Student: Which surface does this 83-residue minibinder cover on its target, a Nudix hydrolase domain-containing protein from Actinomycetes?

Target: MSLFDDTVLVLKGYEDQEELREAYLGHLEAHPDGTWKSCHAGHITASALVVDPERGQVLLTLHKKLRMWLQMGGHCEPGDATLAAAALREATEESGIPGLTLLPGGPVRLDRHPIPAPCHWHFDVQYAVVAPPGAVHAISDESLDVRWFGYDEVADVADESVVRLLEATRSRL

Starting binder: RPKRFFTQSDREELGERLAELDGEDEEEFKRGLWRVFEALDKAGDGEVDIDHFSNKVLRYYVMDLSEDQMDKLRRILEEIKNQ

Tutor: Mainly two stretches of strand and loop: one around the target's Lys65, Leu66 and Arg67, the other from Pro114 to Trp121. All structures and outcomes here are computed rather than measured, so real binding may differ.

Student: Is Y60I+M70W likely to hurt the interaction?

Tutor: Yes, the predicted loss is large. The binder's Tyr60, on helix 3, lies against target Pro114, Ile115 and Pro116, while its Met70 grazes target Lys65 and Leu66. The variant cannot be placed reliably, and neither swap can be blamed alone.

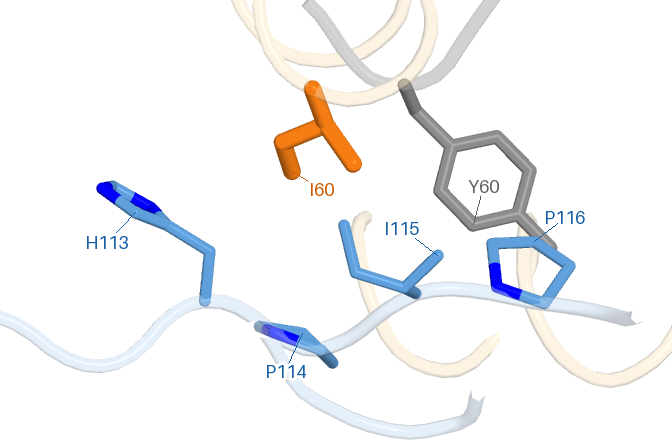
Y60I beside target Pro114, Ile115 and Pro116, with the old side chain gray, the new orange and the target's residues blue. Only one of the repeated predictions is pictured each time, with dashes for its possible hydrogen bonds; the discussion ignores those that don't recur across predictions.

Student: Does R59D+Y60E improve or worsen binding?

Tutor: It is predicted to worsen it greatly, leaving no dependable pose. Acids replace the binder's Arg59, which touches target Leu66, and its Tyr60 ring. Both probably suit these nonpolar surfaces poorly.

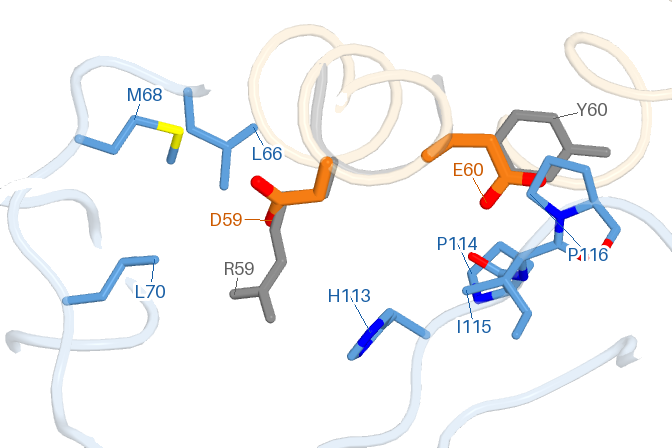
R59D+Y60E laid onto the earlier pose, near target Leu66 and Pro114.

Student: Is N55T+E67Y stronger or weaker than the starting binder?

Tutor: About on par, as modelled, so the start stays. Binder Thr55 keeps asparagine's contact with target Met68 and adds Asp159. Binder Tyr67 rests against target Lys64 and Lys65, which glutamate only brushes. Extra contact need not help.

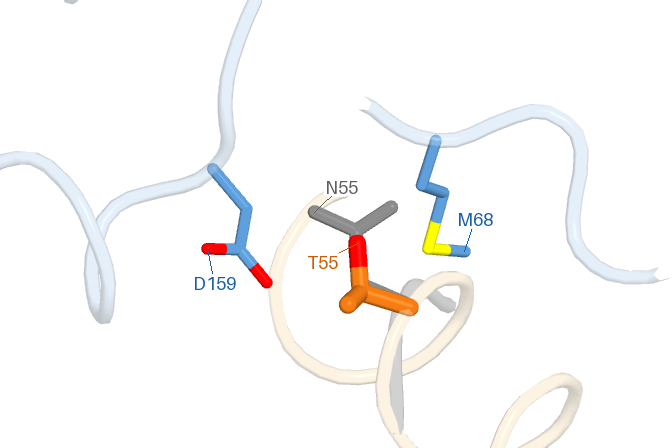
N55T beside target Met68 and Asp159.

Student: D64V: good idea or bad idea?

Tutor: Good idea; predicted affinity rises, and it is carried forward. Both side chains meet target Pro116 from helix 3, but valine plausibly suits that nonpolar ring better than a charge does. Binder Met63 also gains contact with target His122.

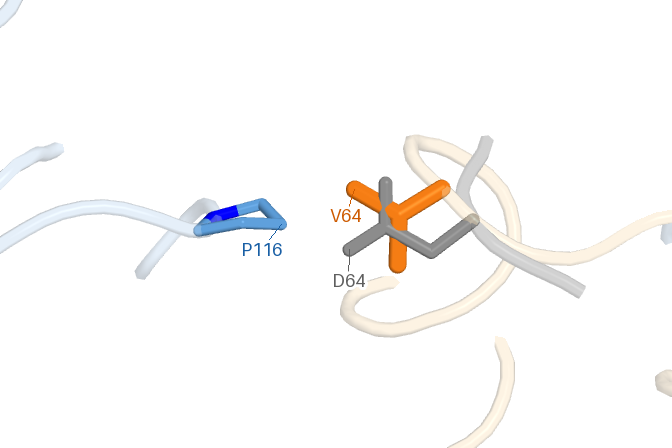
D64V beside target Pro116.

Student: Is R59P+L65M tighter or looser than the best design so far?

Tutor: Looser, by prediction. Binder Pro59 keeps target Leu66 and adds Met68, and binder Met65 retains a backbone hydrogen bond to target Lys65. However, the binder's Ala39 and Met63 lose target Pro114 and His122, respectively. Proline may distort helix 3.

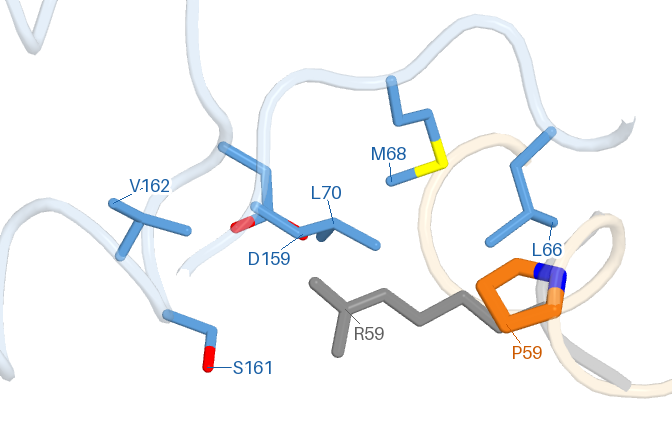
R59P near target Leu66 and Met68.

Student: Is R59F+V64F likely to hurt?

Tutor: No, predicted binding stays about level, and neither swap is kept. Binder Phe59 reaches beyond target Leu66 to Met68 and Leu70, while binder Phe64 meets target Pro116 as valine does. Binder Met63 loses target His122, perhaps offsetting any gain.

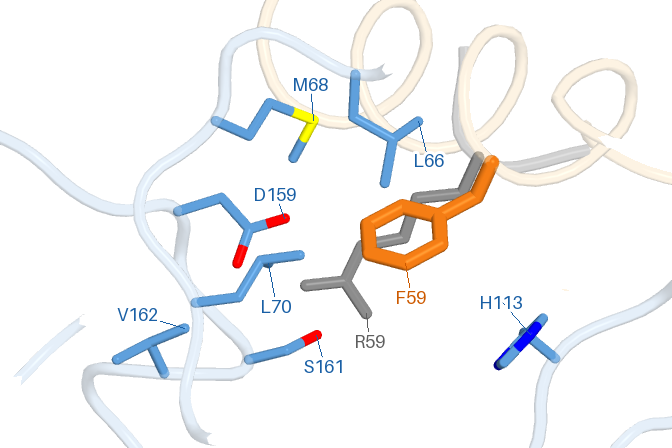
R59F near target Leu66, Met68 and Leu70.

Student: Does Y60W improve or worsen binding?

Tutor: It is expected to worsen it. Tryptophan covers the same target residues, Pro114 to Pro116, but binder Ala39 loses target Pro114, and binder Lys56 loses its hydrogen bond to target Ser161. The larger ring may nudge its neighbours away.

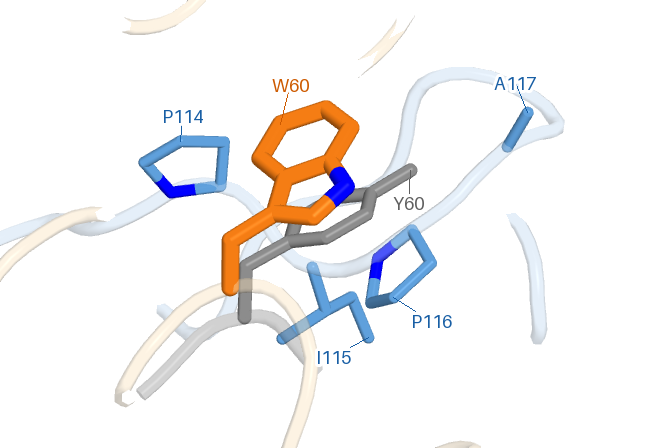
Y60W against target Pro114, Ile115 and Pro116.

Student: Is Y60I+E67K stronger or weaker?

Tutor: Much weaker in the prediction, with no trustworthy pose. The binder gives up its Tyr60 ring, and its Glu67, beside target Lys65, turns positive. Both rounds containing Y60I fare badly, which suggests isoleucine fits poorly, though neither isolates it.

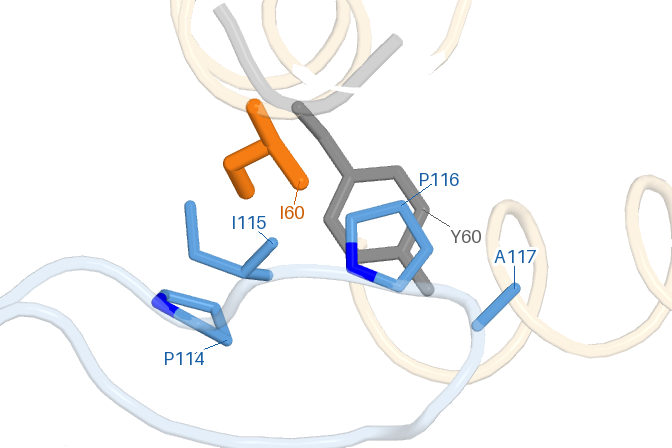
Y60I near target Pro114 through Ala117.

Student: M70E: good idea or bad?

Tutor: Bad; computed binding drops sharply, and the pose becomes uncertain. The binder's Met70, on helix 4, leans on target Lys65. An acid might seem a natural partner, but the lysine's hydrocarbon stem may be what matters here.

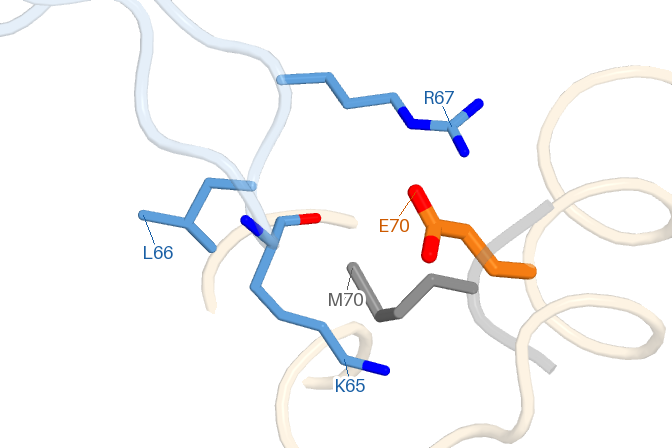
M70E near target Lys65, Leu66 and Arg67.

Student: Is F29V+A39H tighter or looser?

Tutor: Tighter, as modelled, so both helix 2 swaps join D64V. Binder His39 keeps alanine's contact with target Pro114 and adds a hydrogen bond to the target's Arg112 backbone. Binder Met70 also gains target Leu66. Neither side chain at binder position 29 touches the target consistently, but the credit cannot be divided.

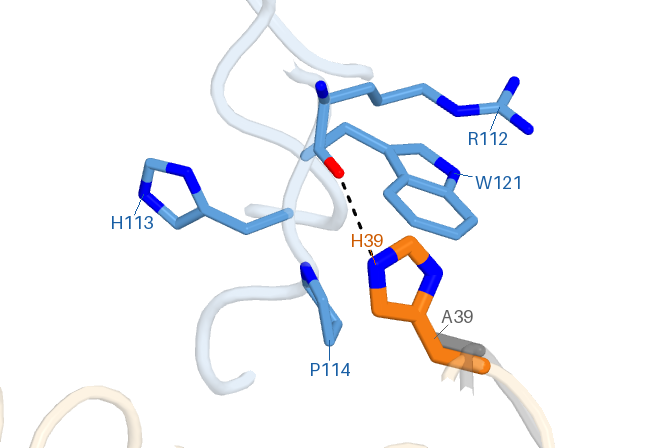
A39H beside target Arg112 and Pro114.

Student: Is E67D+R74F likely to hurt?

Tutor: Yes, severely, with no reliable pose predicted. Binder Glu67 touches target Lys65, and binder Arg74 hydrogen-bonds to the target's Leu66 backbone despite the like charge of target Arg67 nearby. Phenylalanine cannot make that bond, which may contribute.

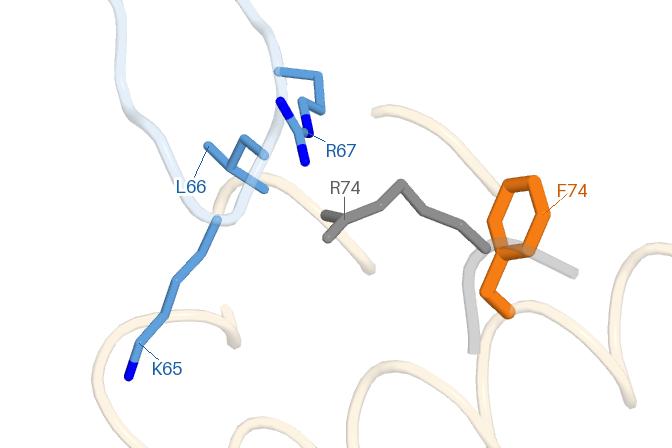
R74F near target Lys65, Leu66 and Arg67.

Student: Does Y60R improve or worsen binding?

Tutor: It worsens predicted binding greatly. Of tyrosine's target partners, arginine keeps only Pro116. Binder Arg35 also loses target Pro114 and its hydrogen bonds to the Ile115 and His120 backbones, so tyrosine seems to support the surrounding interface.

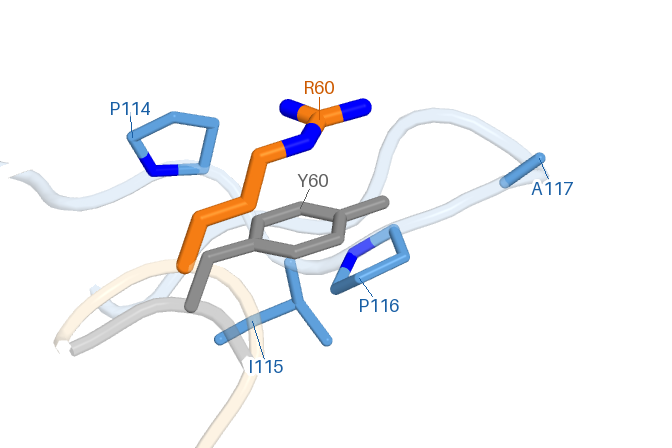
Y60R beside target Pro114, Ile115 and Pro116.

Student: Is N55Y stronger or weaker?

Tutor: Far weaker, by prediction. Like asparagine, tyrosine touches target Met68 and Asp159. But binder Lys56 loses its hydrogen bond to target Ser161, and binder Arg59 its salt bridge to target Asp159. Since the smaller threonine is tolerated, bulk is a plausible cause.

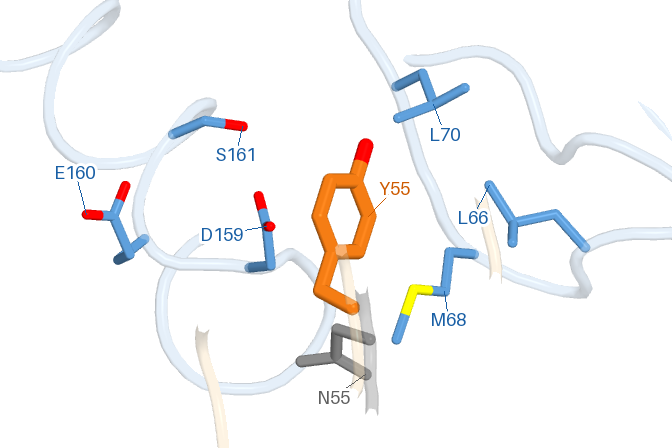
N55Y near target Met68, Asp159 and Ser161.

Student: D22L+D71Q: good idea or bad?

Tutor: Good; expected affinity rises greatly, and both are kept. On helix 1, binder Leu22 reaches target Ala117, where aspartate has no lasting contact. Binder position 71 trades a salt bridge with target Arg67 for a hydrogen bond to target Lys65.

The pose shifts, bringing binder Leu18 and Leu33 onto target Pro116, and binder Glu24 onto target Pro118. Meanwhile the binder's His39 loses its bond to target Arg112, and its His52 and Asn55 leave target Glu160 and Met68. Wider coverage of the proline-rich loop probably outweighs those losses, though neither swap is tested alone.

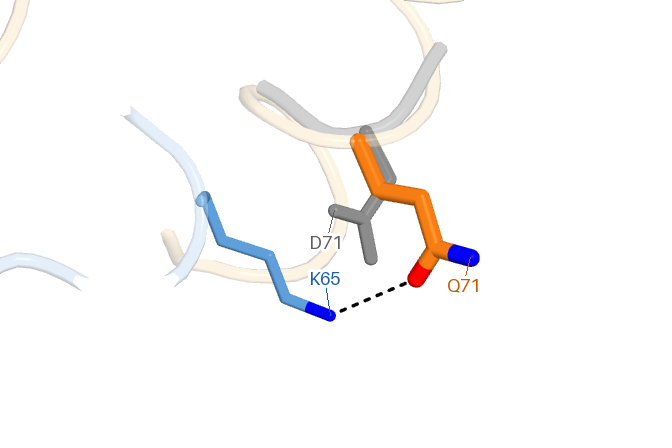
D71Q beside target Lys65, with the old binder laid onto the new pose.

Student: Is R59K+Y61F tighter or looser than the best design so far?

Tutor: Far looser, as computed. Binder Lys59 keeps target Leu66 and the Asp159 salt bridge but loses Leu70. Binder Phe61 stays against target Pro116 but loses Ile115 and, lacking a hydroxyl, the hydrogen bond to Ala117's backbone. The binder's Leu18, Leu22 and Glu24 lose their contacts with that loop, and new ones elsewhere apparently fail to compensate.

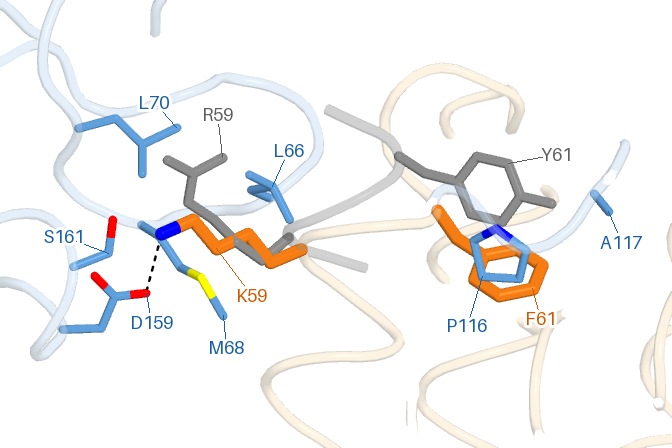
R59K+Y61F near target Leu70, Pro116, Ala117 and Asp159.

Student: Is H39T+V62L likely to hurt?

Tutor: Yes, predicted binding falls. Binder Thr39 still touches target Pro114, while binder Leu62 keeps target His63 and Leu66 but exchanges Leu70 for Lys65. Binder Arg59 loses its salt bridge, and binder Leu22 and Met63 leave target Ala117 and Gly73. The longer leucine may displace helix 3, but either swap could be responsible.

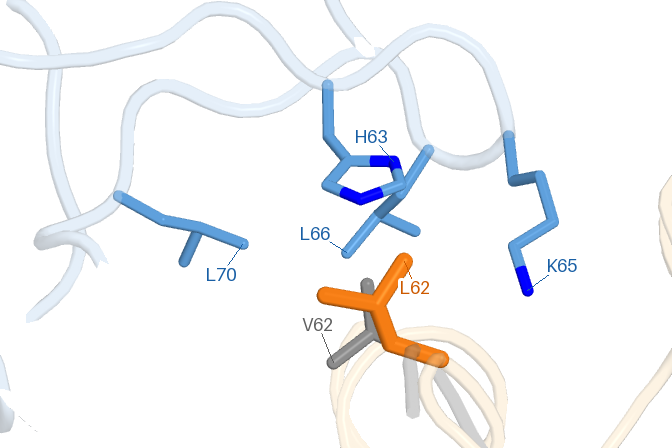
V62L among target His63, Lys65, Leu66 and Leu70.

Student: Which design ranks highest overall?

Tutor: The one carrying D22L+F29V+A39H+D64V+D71Q, predicted to bind far better than the start, with a confidently modelled interface.

Its sequence: RPKRFFTQSDREELGERLAELLGEDEEEVKRGLWRVFEHLDKAGDGEVDIDHFSNKVLRYYVMVLSEDQMQKLRRILEEIKNQ

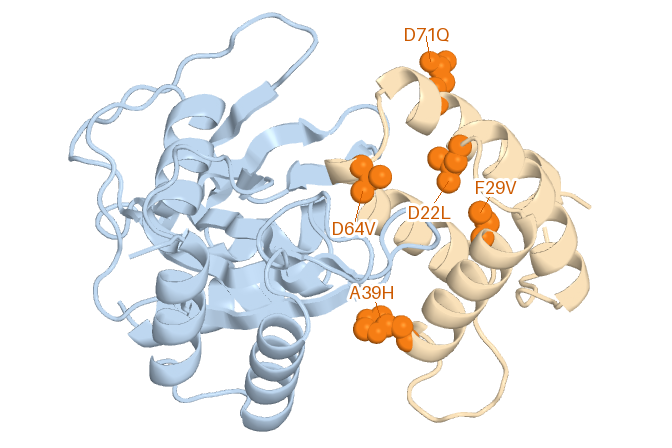
The final complex, with the target pale blue, the binder pale orange and side chains that differ from the start as orange spheres.

Student: What does this target want from a binder?

Tutor: The predictions favor nonpolar cover over the target's Pro114 to Ala117, supplied by binder Leu18, Leu22, Leu33, Val36, Tyr60 and Tyr61, with His39 alongside. The binder's Arg35 and Tyr61 add hydrogen bonds to the target backbone. Valine is preferred to aspartate at binder position 64, at least before the pose shifts.

Around target Lys65 and Leu66, they favor hydrophobic binder residues, Val62 and Met70, beside the hydrogen-bond donors Gln71 and Arg74. The binder's positive Lys56 and Arg59 pair with target Asp159.

On the binder, they argue against replacing Tyr60, even with tryptophan, against an acid at 70 and against a bulky ring at 55. With less certainty, because those swaps come paired, they also disfavor proline at 59, removing Tyr61's hydroxyl and losing Arg74.